Side-chain changes in a minibinder against a DUF4440 protein

The starting design was a 78-residue helical minibinder, modelled with two of its helices lying against the DUF4440 domain-containing protein of Pseudomonas oryzihabitans.

Target sequence: MHPEQEIAQHIRELERQRYEAMVEGDCDTFRRLADPRLLYIHTNGLVDTLESYLEKLRSGYYVYHSIDHPIEHLEIDSLWAFVVGEMNCAMSVNGHAKTHHNRAAATWIHANGEWKLRSYQATPLK

Starting binder: VEEELSEEDEEELEEIEALQSLIQFLQKIMAEFGSKLSSSQRRLLRKLIRLLSLISYARQLRLARRSGGSSFFFFFFQ

The two are predicted to dock like this:
Amino acid sequence: MHPEQEIAQHIRELERQRYEAMVEGDCDTFRRLADPRLLYIHTNGLVDTLESYLEKLRSGYYVYHSIDHPIEHLEIDSLWAFVVGEMNCAMSVNGHAKTHHNRAAATWIHANGEWKLRSYQATPLK
Amino acid sequence: VEEELSEEDEEELEEIEALQSLIQFLQKIMAEFGSKLSSSQRRLLRKLIRLLSLISYARQLRLARRSGGSSFFFFFFQ
Repeated sequence: MHPEQEIAQHIRELERQRYEAMVEGDCDTFRRLADPRLLYIHTNGLVDTLESYLEKLRSGYYVYHSIDHPIEHLEIDSLWAFVVGEMNCAMSVNGHAKTHHNRAAATWIHANGEWKLRSYQATPLK
Repeated sequence: VEEELSEEDEEELEEIEALQSLIQFLQKIMAEFGSKLSSSQRRLLRKLIRLLSLISYARQLRLARRSGGSSFFFFFFQ
């Protein structure tokens, strides 16, 4: 069997769950999937920590209406996974409508028997 | 080069701005008083904020398309 393929499938499922949590505003699930040291880098250069991101999700400052997130590259190690794809969303930021088309890069780390989102970065697509 | 709004578009913009103000007020209630609400009350408030945000998003998008382009939209919604 191919352990790398099993990890890859697991990472794809974690990515799905993380984006679903964002659309649903499910802060408990997002926190469970994320490392406490998460850095979430937005296209305008703003960096949210796990706590500042969750506060914005919890309060409704960030509301995701839909997210399309195809994976294009998936690199797997026993200790980390690197995911590159697109993140295309309709959302509201503080009540203001935003439509984003992004290249997304996410890093998951494996520690204590669990995979956790450690970083996320988006770059705008034209 | 044109940045004029029709009277109908100006009225729609005013209604959108009122809705945004309502959403921002509810966000503040959640942020400042959420810990004093029951979990079911917080969940209901969150759903209301999310529903109103979706309605506002749709109206903002419709206005932007109707007024002839993204430059008007970015000017008012940045």

On the binder's first helix, Gln20 and Gln24 hydrogen bonded to the target's Asn94–His96 stretch, while Gln27 and Met30 met target Gly60 and Ser59. On its second helix, Ile49, Arg50, Ser53, Leu54, Tyr57 and Gln60 ran from target Gly60 across a surface of strands bearing Val63, His65, Ala90, Ala97 and Thr99.

All structures and effects on binding here were computed, not measured. Each round altered the best design so far, called the template.

The first round's changes, Q20E and Q24L, rendered the binder far less potent in prediction. Binder Gln20 had hydrogen bonded to target Gly95 and His96, and Gln24 to the backbone of target Asn94. The variant had no reliable pose, so its contacts were unknown. Neither glutamate nor leucine has glutamine's side-chain NH2 to offer a backbone carbonyl, which may have mattered. The template was kept.

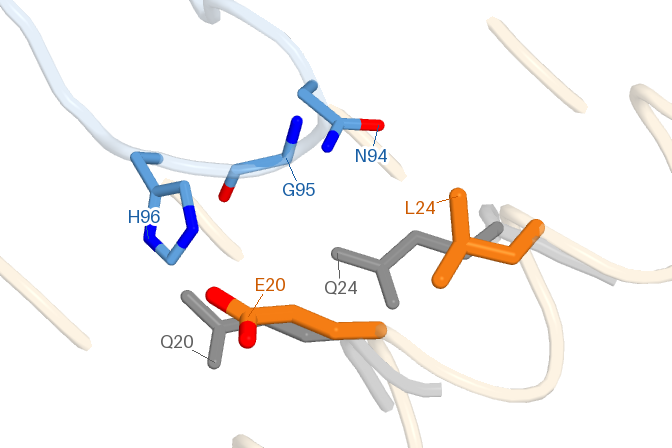
Q20E and Q24L beside target Asn94, Gly95 and His96, with old side chains gray, new ones orange and target residues blue. Only one of the repeated predictions is pictured each time, with dashes for its possible hydrogen bonds; only those that persist from model to model count as bonds in the text.

With Q24N and L54T next, predicted affinity fell far below the template's, and the binder could not be placed with confidence. Asparagine kept the amide of binder Gln24 but shortened its reach toward target Asn94. Threonine offered less nonpolar surface than Leu54 had laid against target His65, and it suits a helix less well. Either could have been responsible.

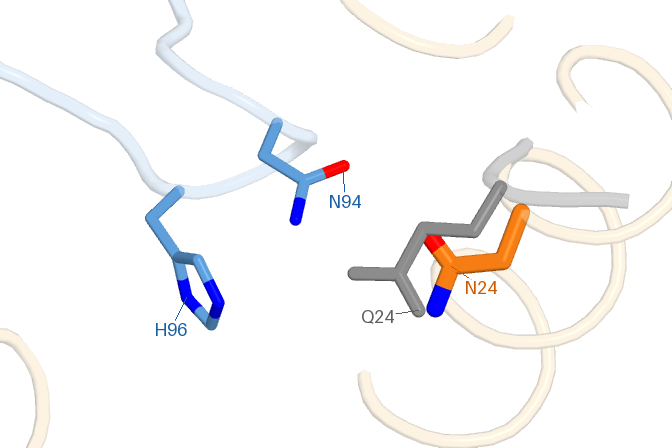
Q24N near target Asn94 and His96.

Relative to the template, L54H with F73V was predicted to strongly disfavor complex formation. No dependable pose emerged. Histidine replaced the leucine resting on target His65 with a rigid, more polar ring, a plausible poor fit. Binder Phe73, in the third helix, had made no consistent target contact, although an indirect effect of its replacement remained possible.

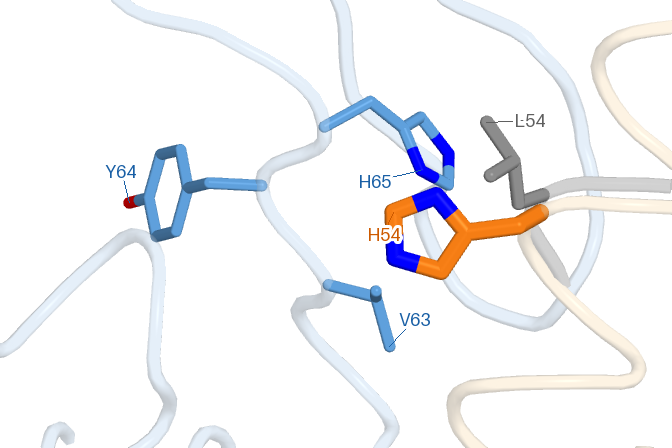
L54H near target Val63, Tyr64 and His65.

In a word, the prediction for Y57F with A58L was better. Binder Tyr57 had packed against target His65, Ala90 and Ala97 and hydrogen bonded to Thr99. Phenylalanine gave up that bond but packed against all four, suggesting that the ring mattered more than the hydroxyl. Binder position 58 made no lasting target contact as alanine or leucine, so any contribution from it was probably indirect. Both changes entered the template.

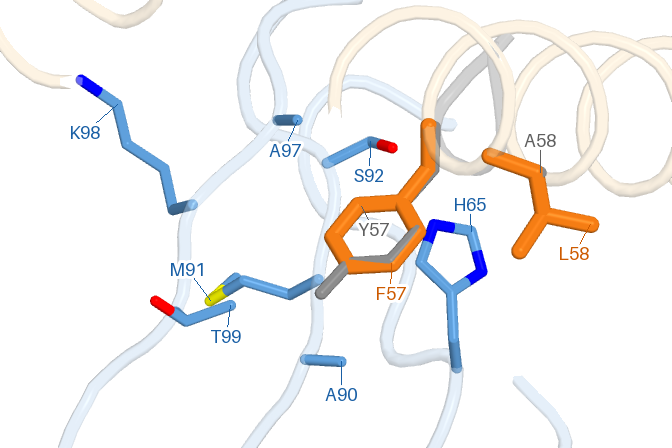
Y57F and A58L, with target residues including His65, Ala90, Ala97 and Thr99.

After Q24Y and F57S, the binder was expected to hold the target far more loosely than the template did, and its pose was unresolved. Serine was too small to cover the four target residues beneath binder Phe57, while tyrosine put a bulky ring where Gln24 had bonded to target Asn94. Their effects could not be separated.

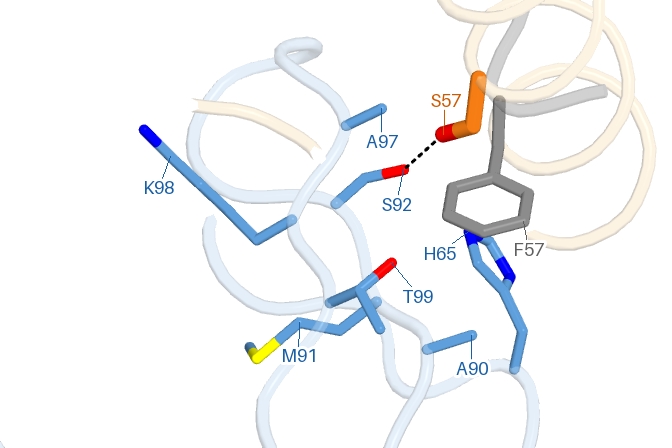
F57S among target residues including His65, Ala90, Ala97 and Thr99.

For the variant with Q24F and L54I, modelled binding was far worse, with no trustworthy pose. Phenylalanine could not reproduce binder Gln24's hydrogen bond to target Asn94, while isoleucine kept the nonpolar character of Leu54 beside target His65. Every variant so far that replaced Gln24 had lost its pose, though always with a second change present. The template stayed as it was.

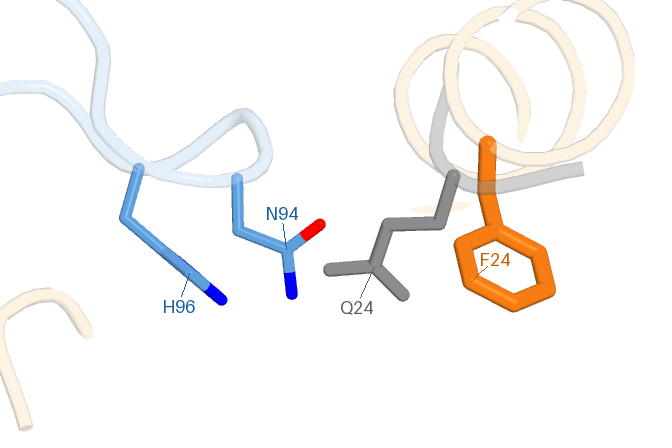
Q24F near target Asn94 and His96.

A31S and F57L made the binder less potent in prediction. Binder Ser31 formed a hydrogen bond to target Glu55, which alanine had only grazed. Leu57, however, retained only Ala97 of the four target residues that phenylalanine had covered. Binder Ser53 and Gln60 also lost hydrogen bonds, to target Ser92 and to Gly95 and Ala97 respectively. A broad ring at position 57 appeared to help seat the surrounding helix.

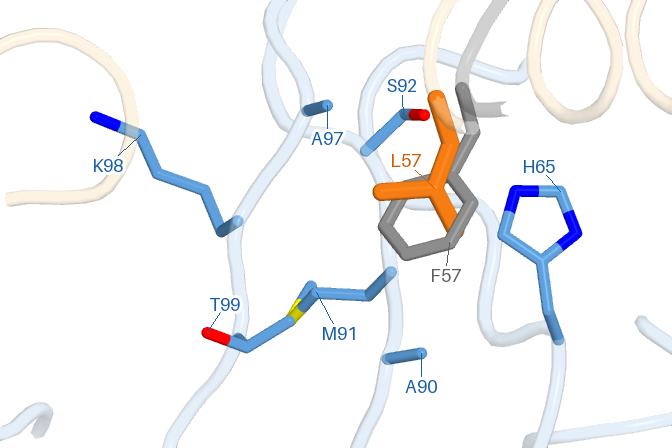
F57L among target residues including His65, Ala90, Ala97 and Thr99.

Under M30L and L54K, predicted affinity stayed about level with the template's. Binder Leu30 only brushed target Arg58, whereas methionine had packed on Ser59. Lys54 still lay against target His65, presumably using the hydrocarbon part of its side chain. Binder Gln20 and Gln24 lost contacts with target His96 and Asn94, while Gln27 and Arg46 gained contacts with target Ser59 and Arg58, perhaps compensating. Neither change was adopted.

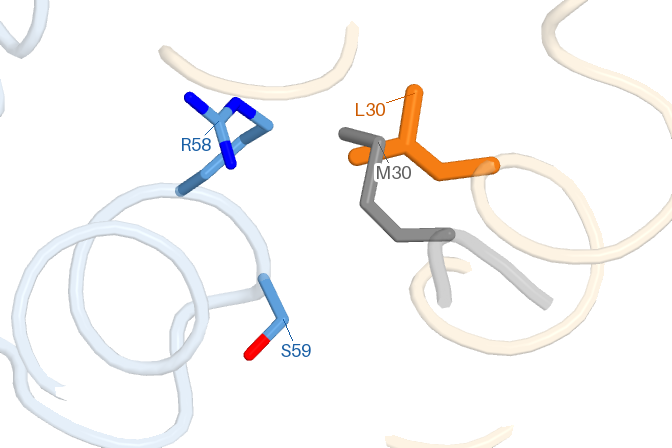
M30L beside target Arg58 and Ser59.

Compared with the template, Q20Y with I49N seemed to strongly disfavor the modelled complex. Binder Tyr20 packed against target Gly95 and His96 in place of glutamine's hydrogen bonds. Asn49 made only glancing contact with target Ser59, Gly60 and Val63, where isoleucine had packed on Gly60. Losing that nonpolar contact was one plausible cause, and the bulk of the tyrosine another.

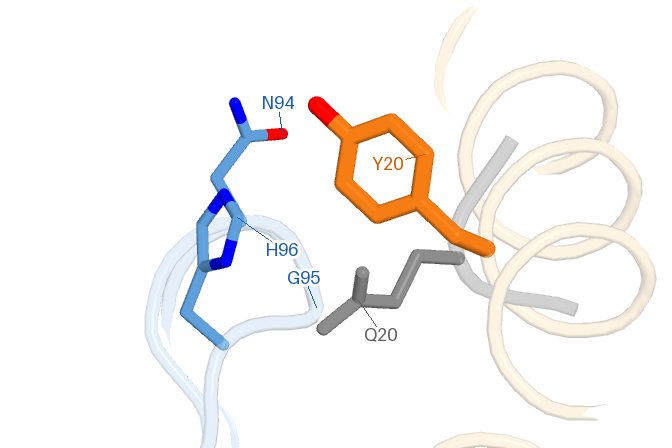
Q20Y beside target Asn94, Gly95 and His96.

The computed verdict on L54I with Q60S was neutral. Binder Ile54 packed on target His65 as leucine had, which pointed to Q24F as the likelier cause of the earlier loss with L54I. Ser60 hardly reached target Ala97 and lacked glutamine's hydrogen bonds to the Gly95 and Ala97 backbone. Binder Gln20 and Arg46 also lost hydrogen bonds, while Gln78 gained one to target Lys98. The lost bonds thus seemed dispensable, but the template was retained.

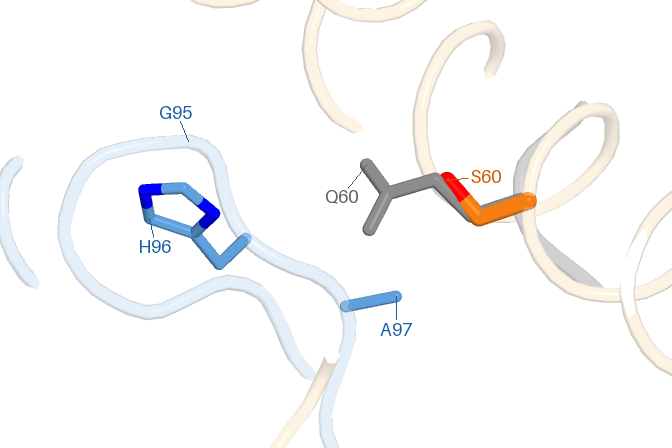
Q60S near target Gly95, His96 and Ala97.

Following S53G and F77Y, the predicted grip on the target was far looser than the template's, and no credible pose remained. Binder Ser53 had packed on target Val63, with its backbone hydrogen bonded to Ser92. Glycine removed the side chain and tends to destabilize helices. That made it a stronger suspect than adding a hydroxyl to binder Phe77, which had only skimmed target Lys98.

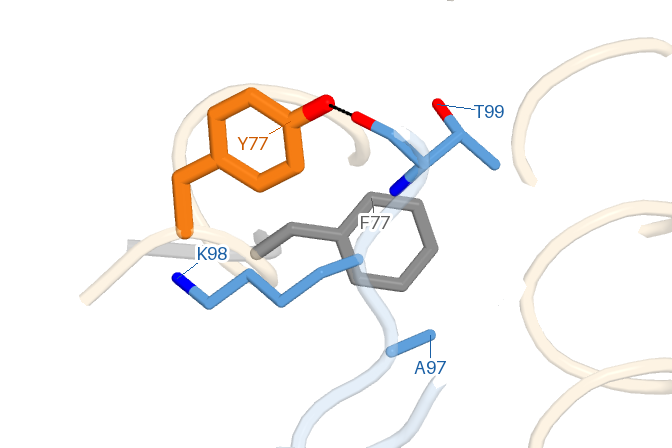
F77Y near target Ala97, Lys98 and Thr99.

With R50N and F77M, the interface was predicted to bind worse. Binder Asn50 still packed on target Val63 but lost arginine's hydrogen bond to the Val23 backbone, probably for lack of reach. Met77 packed on target Ala97 and Lys98, more than phenylalanine had done. Binder Arg46 traded a bond to target Glu24 for bonds to Leu57 and Arg58, and Gln78 bonded to target Lys98. These gains evidently did not make up the difference.

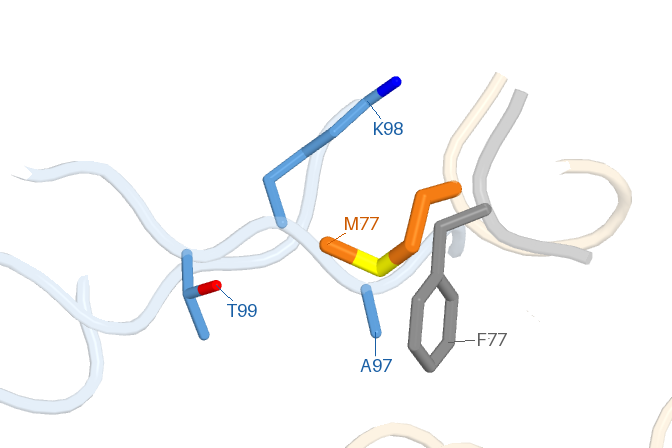
F77M near target Ala97, Lys98 and Thr99.

I49Y and Q60F left the binder far less potent by computation. Binder Tyr49 made more contacts than isoleucine, packing on target Ser59, Gly60 and Val63 and bonding to the backbone of Arg58 and Gly60. Phe60 kept the packing on target Ala97 without glutamine's hydrogen bonds, and binder Gln20 and Arg46 lost bonds too. The same bonds had gone in the Q60S variant without apparent cost, so the contacts did not explain this drop.

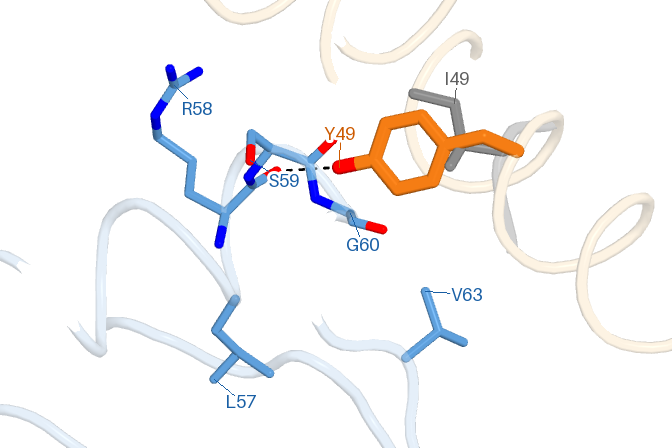
I49Y near target Leu57, Arg58, Ser59, Gly60 and Val63.

For M30Y with Q60R, predicted affinity improved over the template's. Binder Tyr30 packed on target Arg58 as well as Ser59, and an aromatic face is often a good partner for arginine. Binder Arg60 kept the packing on target Ala97 but not glutamine's backbone bonds. The hydrogen bond to target His96 passed from binder Gln20 to Gln24, and Arg46 switched from target Glu24 to the backbone of Leu57 and Arg58. The pair was carried forward, sharing the credit.

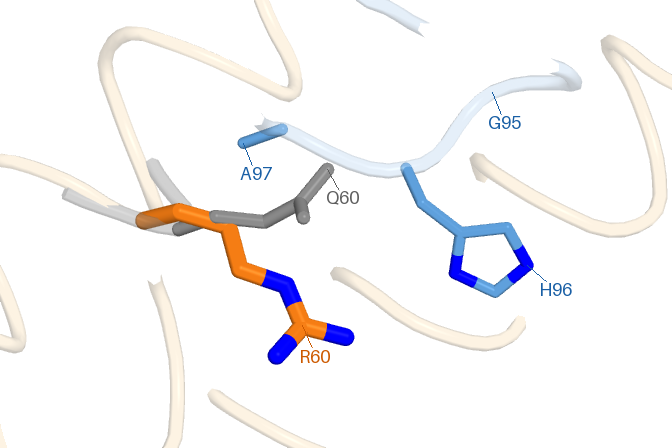
Q60R near target Gly95, His96 and Ala97.

Against this new template, Q20I with A31Q was predicted to favor complex formation. Binder Ile20 exchanged a hydrogen bond to target Gly95 for packing on Gly95 and His96. Tyrosine had touched the same residues in a much poorer variant, so compact shape or the accompanying change may have made the difference. Binder Gln31 packed on and hydrogen bonded to target Ser59, where alanine had merely grazed Glu55. Both changes joined the template.

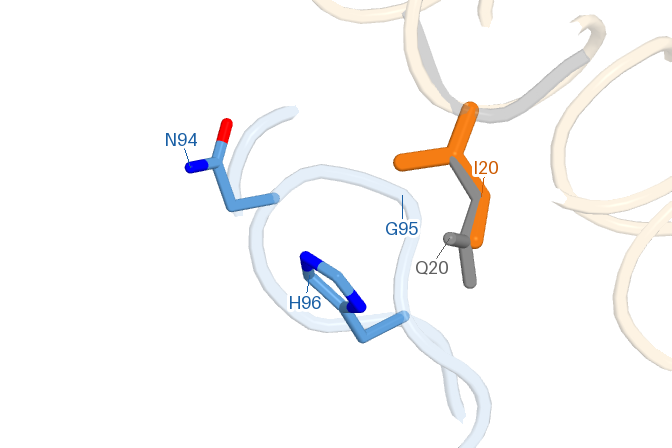
Q20I beside target Asn94, Gly95 and His96.

Summed up in a word, R50K with F57W was predicted to be worse. Binder Lys50 kept arginine's contacts with target Val23 and Val63 and added a bond to the Glu24 backbone. Trp57 bonded to the backbone of target Met91 and Lys98 and still covered His65, Ala90 and Ala97, but no longer packed on Thr99. Binder Phe76 lost its bond to that threonine, and Arg46 its bond to target Leu57. The larger ring may have displaced its neighbors, though the lysine could not be cleared.

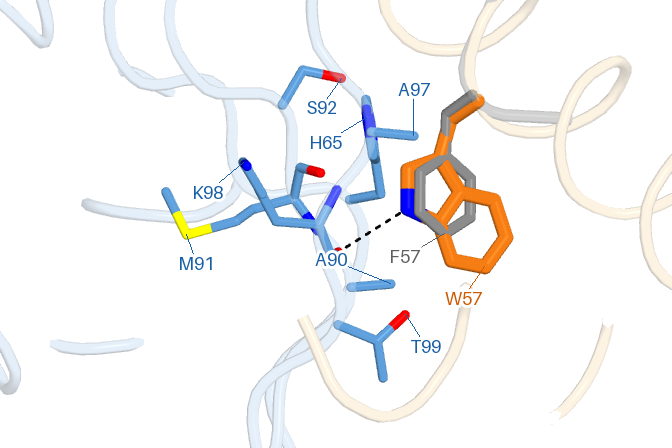
F57W among target residues including His65, Ala90, Met91, Ala97, Lys98 and Thr99.

After L61Q and F76E, the binder was expected to hold on about as tightly as the template. Binder Gln61 lightly touched target Thr99, where leucine had made no regular contact. Glu76 only brushed target His100, giving up phenylalanine's packing and backbone hydrogen bond at Thr99. This third-helix contact apparently contributed little, and the template was left unchanged.

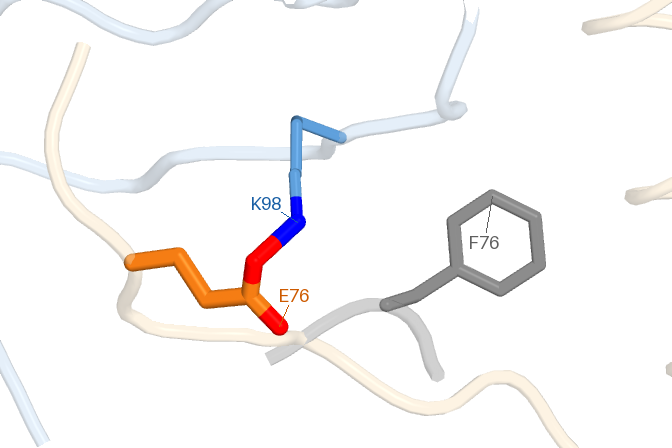
F76E with target Lys98, the earlier binder superimposed on the new pose.

For the variant with Q31R and F76D, modelled binding was essentially no different. Binder Arg31 kept the packing on target Ser59 without glutamine's hydrogen bond, suggesting that reach mattered more there than the bond. Asp76, like glutamate, left target Thr99 and just grazed His100. Neither change was kept.

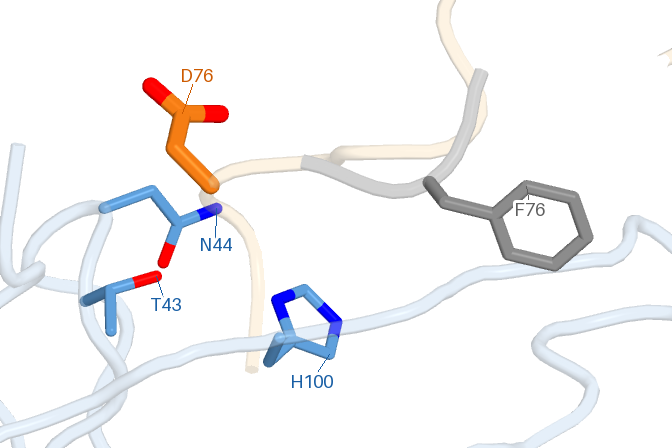
F76D with target Thr43, Asn44 and His100, the earlier binder superimposed on the new pose.

The best design overall therefore carried Q20I, M30Y, A31Q, Y57F, A58L and Q60R. It was predicted to bind far better than the starting design, with a confidently modelled interface.

Final binder: VEEELSEEDEEELEEIEALISLIQFLQKIYQEFGSKLSSSQRRLLRKLIRLLSLISFLRRLRLARRSGGSSFFFFFFQ

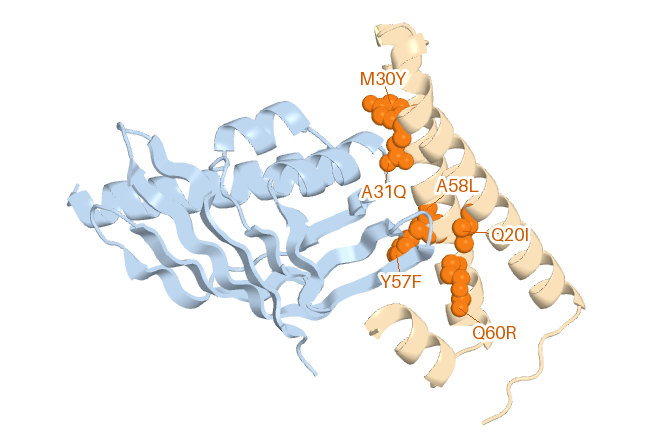
The whole final complex, with the target pale blue, the binder pale orange and side chains that differ from the start as orange spheres.

Because changes came in pairs, the preferences drawn from them were inferences. On the binder's second helix, the predictions favored phenylalanine at 57, spread over target His65, Ala90, Ala97 and Thr99. They also favored keeping Ile49, Arg50 for its reach to the target's Val23 backbone, and Ser53 against target Val63. Position 54 accepted leucine, isoleucine or lysine against target His65, and position 60 did well with arginine on target Ala97. Binder Arg46, never varied, bonded to the target backbone at Gly25, Leu57 and Arg58.

On the first helix, the predictions favored compact, nonpolar Ile20 against target Gly95 and His96, Gln24 beside target Asn94, aromatic Tyr30 against target Arg58, and a long side chain at 31 reaching target Ser59. Binder position 76, in the third helix, tolerated acidic replacements.

The predictions argued against replacing binder Gln24 or Ile49, shortening Arg50, or placing glycine at 53, threonine or histidine at 54, or serine, leucine or tryptophan at 57. Extra hydrogen bonds alone were a poor guide, and the designs favored for this target paired well-fitted packing with a few polar contacts to its backbone.